The target is an AraC-like DNA-binding protein from Luteibacter.

Target sequence: MNESRLPPWARERLQRFIDAHLGRRLAISELASSIGYSESYFFRAFKASFGSTPHAYVLTRRLERACELMLATDDALSDIAVRCGLADQAHFTRRFRRAFDTPPGEWRRRERAVTFPP

Starting nanobody binder, numbered sequentially along the chain: QVQLVETGGGLVQAGGSLRLSCAASGNVRYFNRRGWYRQAPGKQRELVAAIDSGGSTTYADSVQGRFTISRDNAKNAVYLQMNSLTPEDTAVYFCNAAFKLRSFPDFAIQYWGQGTQVTVSS

However plausible they look, all structures and binding effects here are computed predictions, not measurements.

Could swapping the binder's Phe31 to Met and Leu101 to Phe weaken the interaction with the target?

Prediction: Yes, it likely weakens it greatly. Phe31, in the CDR1 loop, only grazes target Glu64, whereas Leu101, in CDR3, nestles among target Leu59, Thr60, Leu63, Ala99 and Phe100. The new design has no reliable placement. A rigid ring may crowd that largely hydrophobic patch, though either swap could be responsible. The starting design remains the current lead.

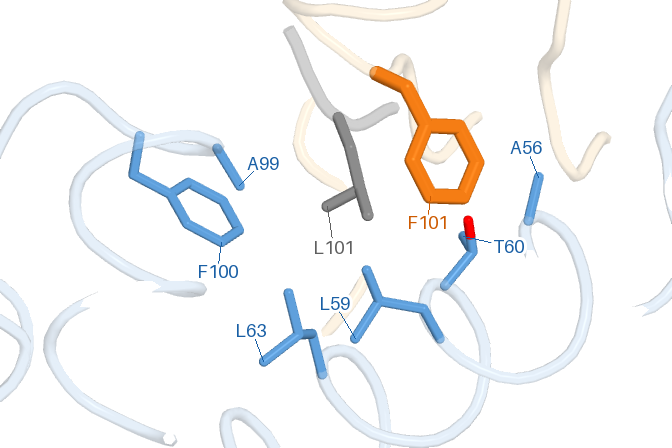
Leu101 to Phe, laid onto the earlier pose, with the old side chain grey, the new one orange and target residues, including Leu63 and Phe100, blue. Only one of the repeated predictions is pictured each time, with dashes for its possible hydrogen bonds; the text follows the consensus of the predictions, so the two can differ.

Would the Tyr30 to Trp variant hurt the binder's grip on the target?

Prediction: Yes, it would weaken binding. In CDR1, Tyr30 rests against target Cys67 and Glu68, but with Trp the bound arrangement is uncertain. The larger ring system may fit poorly against this helix.

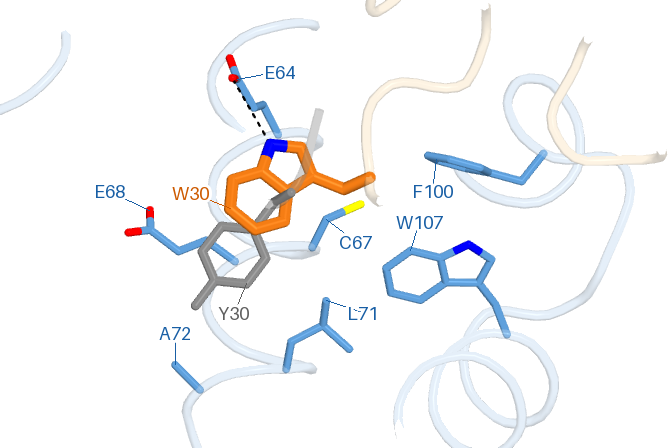
Tyr30 to Trp, with target Cys67, Glu68, Leu71 and Trp107.

Does changing the binder's Tyr30 to Arg and Leu101 to Phe improve binding, or is it a liability?

Prediction: It's a serious liability. A flexible, charged chain replaces the ring lying on target Cys67 and Glu68, while position 101 again gains bulk. Arg might seem a natural partner for target Glu68, but no trustworthy complex emerges, and the two effects cannot be separated.

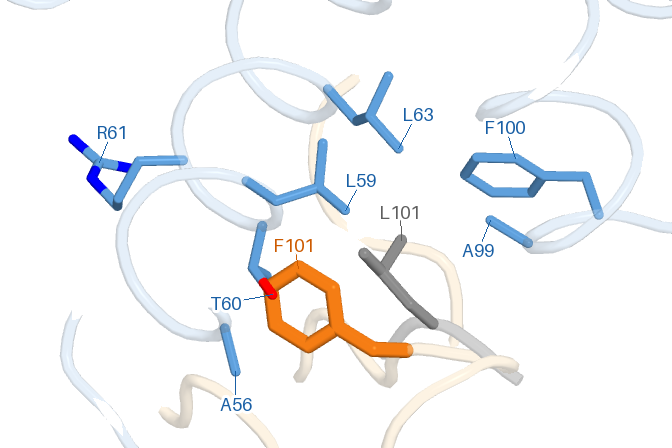
Leu101 to Phe, overlaid on the earlier pose beside target Leu59, Thr60, Leu63 and Phe100.

Does swapping the binder's Arg102 to His and Phe104 to Met favour binding or disfavour it?

Prediction: It strongly disfavours it. In CDR3, Arg102 touches target Ala99 and forms a salt bridge with target Asp101, while Phe104 covers target Ala56 and Leu59. The new contacts are uncertain. His is shorter than Arg and mostly uncharged, so a lost salt bridge is a plausible cause, although Met may contribute.

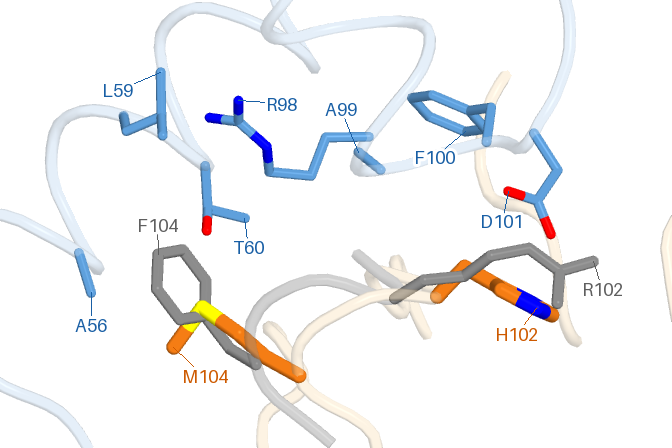
Arg102 to His and Phe104 to Met, with target Ala56, Leu59, Ala99 and Asp101.

Could the binder swap Leu101 to Tyr weaken the interaction with the target?

Prediction: Yes, it likely weakens it a great deal. With no accompanying swap, the loss of a convincing complex traces to position 101. The space between target Thr60, Leu63 and Ala99 probably suits a branched aliphatic chain better than a long ring with a polar tip.

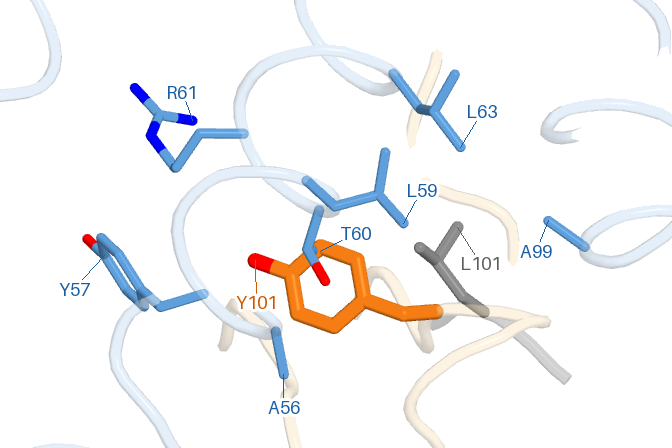
Leu101 to Tyr, set on the earlier pose among target Leu59, Thr60, Leu63 and Ala99.

Would the Phe31 to Tyr variant hurt the binder's grip on the target?

Prediction: No, it would improve it. Where Phe only brushes target Glu64, Tyr lies against it and forms a hydrogen bond, and binder Tyr111 gains a hydrogen bond to the same glutamate. Hydroxyls suit a carboxylate, which apparently outweighs the packing that binder Asn73, Leu101 and Arg102 lose with target Val114, Phe100 and Ala99, respectively. This design becomes the current lead.

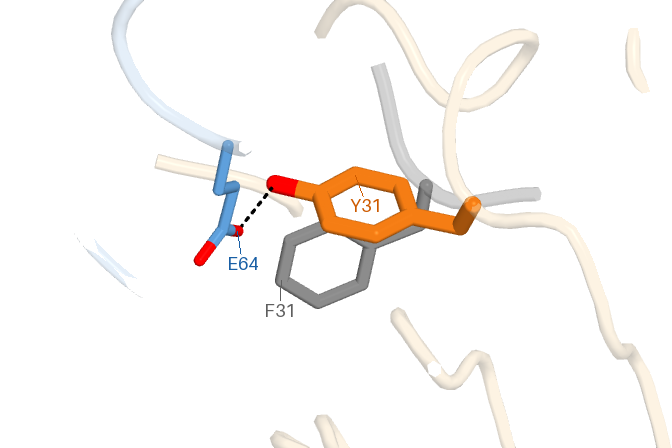
Phe31 to Tyr, with target Glu64.

Does changing the binder's Leu101 to Ser improve binding, or is it a liability?

Prediction: It's a major liability. In the current lead, Leu101 meets target Thr60, Leu63 and Ala99; with Ser, the binder cannot be placed reliably. A small polar side chain probably leaves this patch unfilled. Taken with the Tyr swap, this suggests that both size and hydrophobicity matter here.

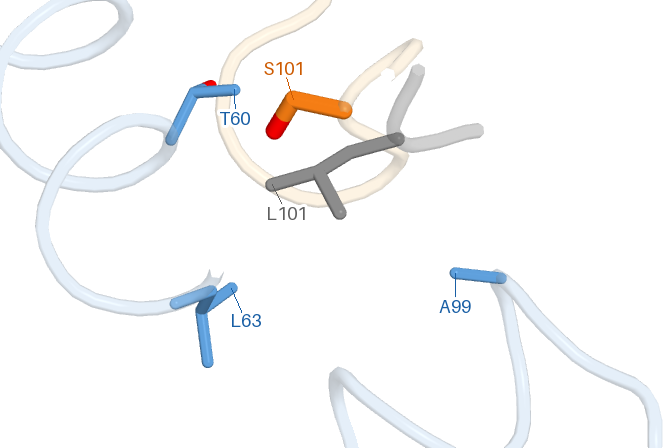
Leu101 to Ser, superimposed on the earlier pose beside target Thr60, Leu63 and Ala99.

Does the binder swap Arg102 to Lys favour binding or disfavour it?

Prediction: Neither, it seems. Lys keeps the salt bridge with target Asp101 and trades a hydrogen bond to the backbone of target Arg98 for packing against that residue. Binder Tyr111 also loses its hydrogen bond to target Glu64. Keeping the positive charge appears sufficient, and the current lead stands.

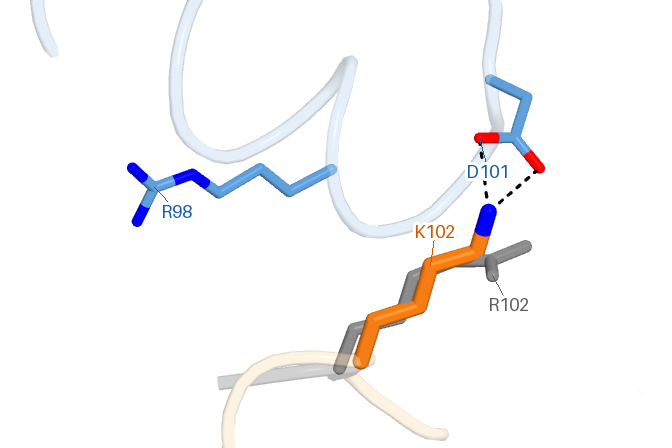
Arg102 to Lys, with target Arg98 and Asp101.

Could swapping the binder's Phe104 to Glu and Ile109 to Leu weaken the interaction?

Prediction: Unlikely; it should stay similar. Glu104 keeps contact with target Ala56 but not Leu59. Further along CDR3, Leu109 only skims target Tyr57, Thr60 and Arg61, where Ile sits snugly. Binder Leu101 gains target Ala56 but loses Leu63, and binder Phe99 and Phe107 also shed some packing. These looser contacts do not explain the steady outcome. The current lead is unchanged.

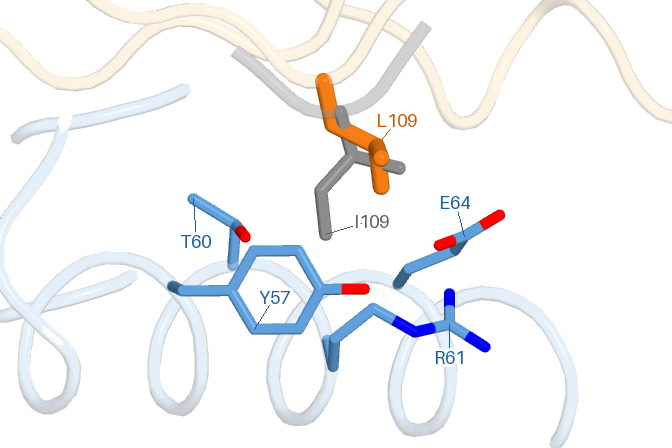
Ile109 to Leu, with target Tyr57, Thr60, Arg61 and Glu64.

Would a design with Phe99 to Tyr and Ser103 to Arg hurt the binder's grip?

Prediction: Yes, it would weaken binding severely. Phe99, in CDR3, is surrounded by target Thr60, Leu63, Glu64, Cys67 and Phe100, while Ser103 scarcely reaches target Arg98. No dependable complex results. The added hydroxyl may be costly to bury, or the new Arg may repel target Arg98.

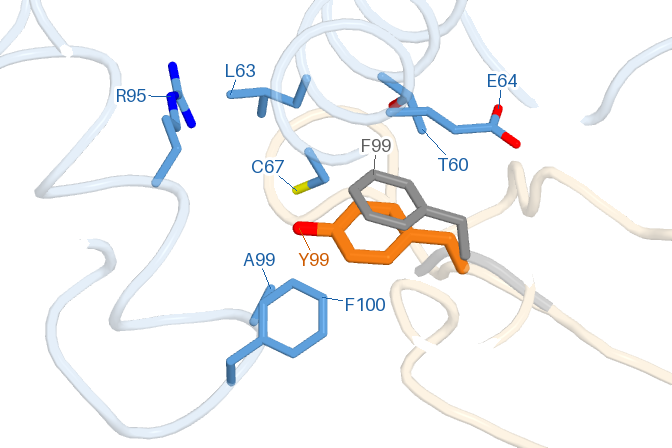
Phe99 to Tyr, laid onto the earlier pose among target Thr60, Leu63, Cys67 and Phe100.

Does changing the binder's Phe99 to Tyr and Ser103 to Tyr improve binding, or is it a liability?

Prediction: It's a severe liability. The placement is again uncertain, now without any added charge near target Arg98. Suspicion falls on the shared Tyr99, but both designs also enlarge binder position 103, so crowding there remains possible.

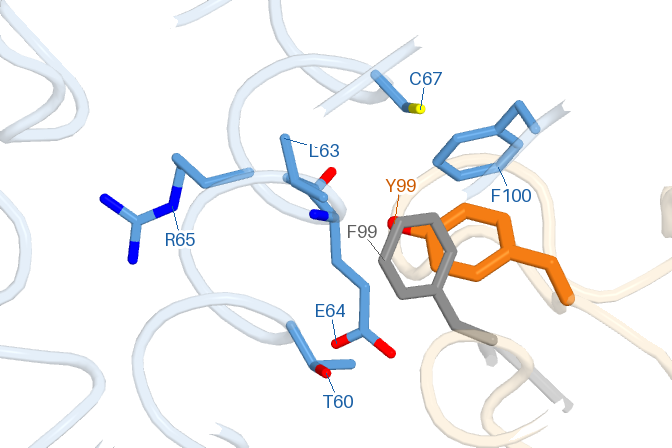
Phe99 to Tyr, with target Leu63, Glu64, Cys67 and Phe100.

Does swapping the binder's Asn27 to Ile and Ile109 to Phe favour binding or disfavour it?

Prediction: It heavily disfavours it. Asn27, in CDR1, makes only glancing contact with target Leu71, whereas Ile109 lies along the helix bearing target Tyr57, Thr60 and Arg61. A ring may be too large there, but without a credible complex or separate swaps, that remains a guess.

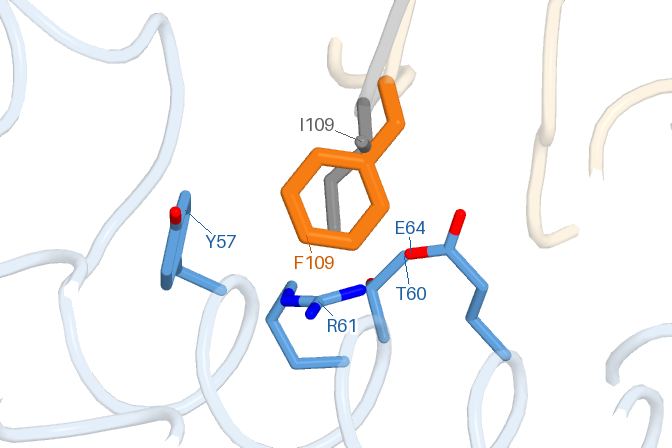
Ile109 to Phe, with target Tyr57, Thr60, Arg61 and Glu64.

Could changing the binder's Asn32 to Tyr and Arg102 to Asp weaken the interaction?

Prediction: Yes, it likely weakens it sharply. Asn32, in CDR1, hydrogen-bonds to the backbone of target Ala99 and touches target Phe100, while Arg102 pairs with target Asp101. The design finds no well-defined fit. Asp would turn that attraction into repulsion, and bulky Tyr may be unable to reproduce the backbone bond.

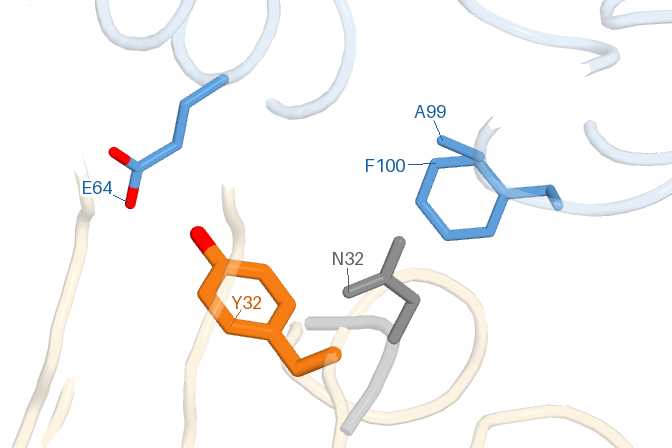
Asn32 to Tyr, overlaid on the earlier pose near target Glu64, Ala99 and Phe100.

Would a design with Arg102 to Lys and Ile109 to Leu hurt the binder's grip?

Prediction: No, it would improve it. Lys102 preserves the salt bridge to target Asp101, and Leu109 holds target Tyr57, Thr60 and Arg61 while also reaching Glu64. Since Lys alone is neutral, Leu's different branching probably helps in this setting, although its earlier pairing with Glu104 brings no gain. Both swaps enter the current lead.

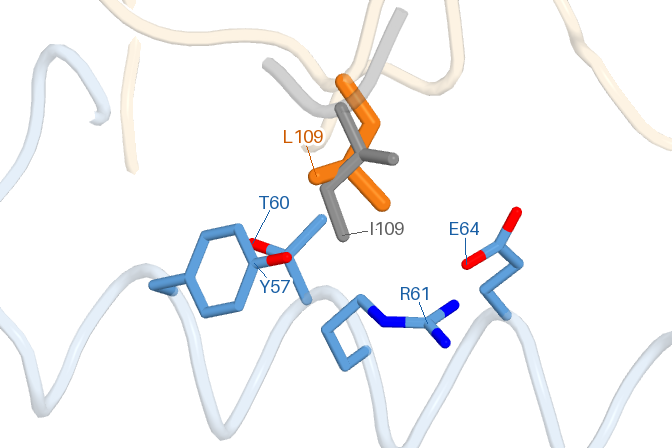
Ile109 to Leu, beside target Tyr57, Thr60, Arg61 and Glu64.

Does changing the binder's Ala98 to Leu and Phe104 to Glu improve binding, or is it a liability?

Prediction: It improves binding. Position 98, in CDR3, has no lasting target contact before or after, and Glu104 retains target Ala56 while giving up Leu59. Elsewhere, binder Gln1 and Asn27 gain hydrogen bonds to target Asp19 and Thr115, respectively, binder Ser103 settles against target Arg98, and binder Leu109 leaves target Glu64. The binder may sit a little differently, but neither swap can be credited alone. Both join the current lead.

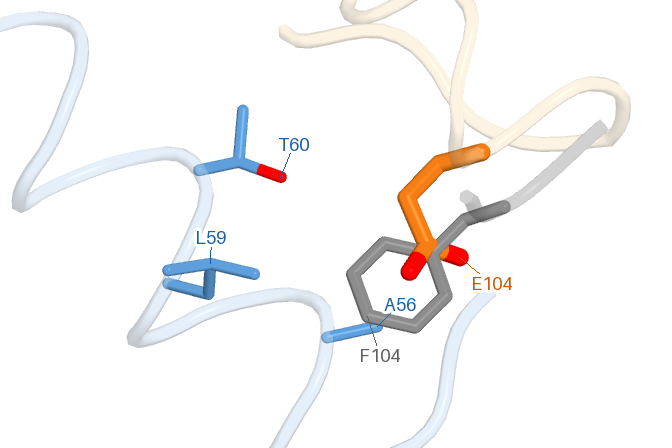
Phe104 to Glu, with target Ala56, Leu59 and Thr60.

Does swapping the binder's Arg33 to Gln and Phe107 to His favour binding or disfavour it?

Prediction: It strongly disfavours it. In CDR3, His107 keeps Phe's contacts with target Ser52, Tyr57 and Thr60, adding hydrogen bonds to target Ser52 and the Phe50 backbone. Binder Leu109 regains target Glu64, and position 33, in CDR1, has no stable target contact either way. The contacts therefore do not explain the loss. Burying a polar ring may be costly, or Arg33 may support the binder's own loops.

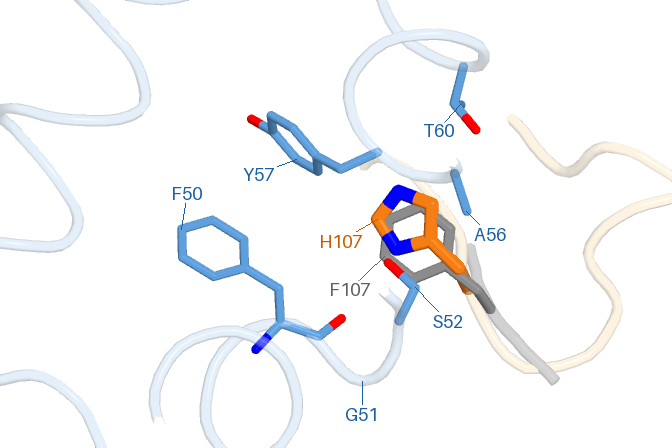
Phe107 to His, with target Phe50, Ser52, Tyr57 and Thr60.

Could swapping the binder's Asn27 to Gln and Tyr111 to Arg weaken the interaction?

Prediction: Yes, it likely weakens it. Gln27 touches target Thr115 but lacks Asn's hydrogen bond. In CDR3, Arg111 replaces Tyr's hydrogen bond and packing at target Glu64 with a salt bridge, but comes close to target Arg61. That repulsion, the lost hydrogen bonds, or both may outweigh the new bridge and binder Leu109's renewed contact with Glu64. Neither swap is kept.

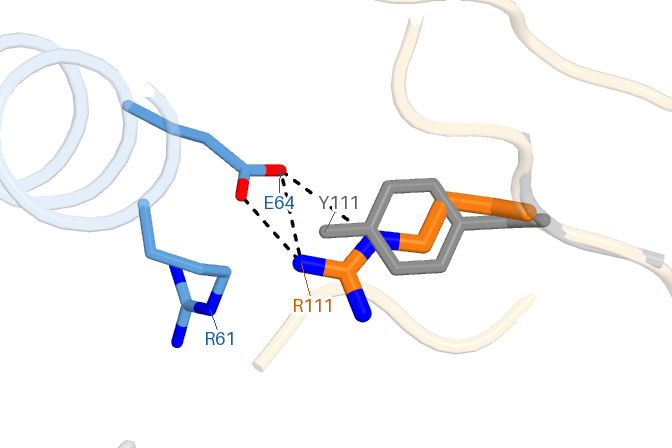
Tyr111 to Arg, with target Arg61 and Glu64.

The best design overall carries Phe31 to Tyr, Ala98 to Leu, Arg102 to Lys, Phe104 to Glu and Ile109 to Leu. It is predicted to bind far better than the start, with a confidently modelled interface.

Final sequence: QVQLVETGGGLVQAGGSLRLSCAASGNVRYYNRRGWYRQAPGKQRELVAAIDSGGSTTYADSVQGRFTISRDNAKNAVYLQMNSLTPEDTAVYFCNALFKLKSEPDFALQYWGQGTQVTVSS

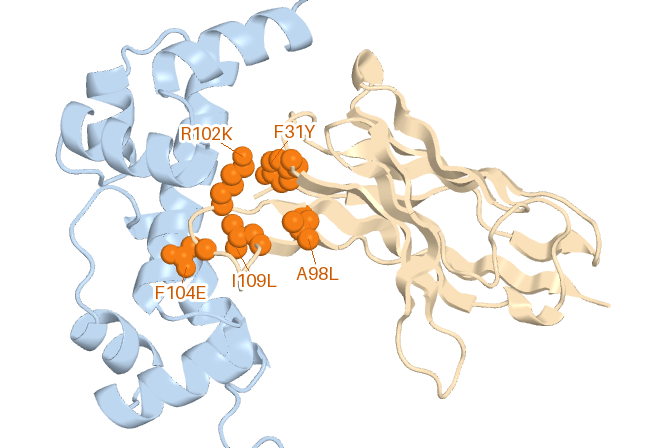
The whole final complex, with the target pale blue, the binder pale orange and side chains that differ from the start as orange spheres.

What, then, does this target want from a binder? The predictions favour a hydrophobic CDR3 core: Phe99 and Leu101 against target Thr60 and Phe100, with Phe107 and Leu109 along target Tyr57 and Thr60. Around it, they favour binder Tyr30 against target Cys67, hydrogen bonds from binder Tyr31 and Tyr111 to target Glu64 and from binder Asn27 to target Thr115, and Lys or Arg at 102 facing target Asp101. Binder Leu98 and Glu104 are favoured as a pair.

On the binder, the predictions argue directly against Trp at 30 and Tyr or Ser at 101. Less certainly, because these swaps come only in pairs, they discourage Tyr at 32 or 99, Phe at 101 or 109, losing the positive charge at 102, bulk at 103, Gln at 33 with His at 107, and Arg at 111 near target Arg61.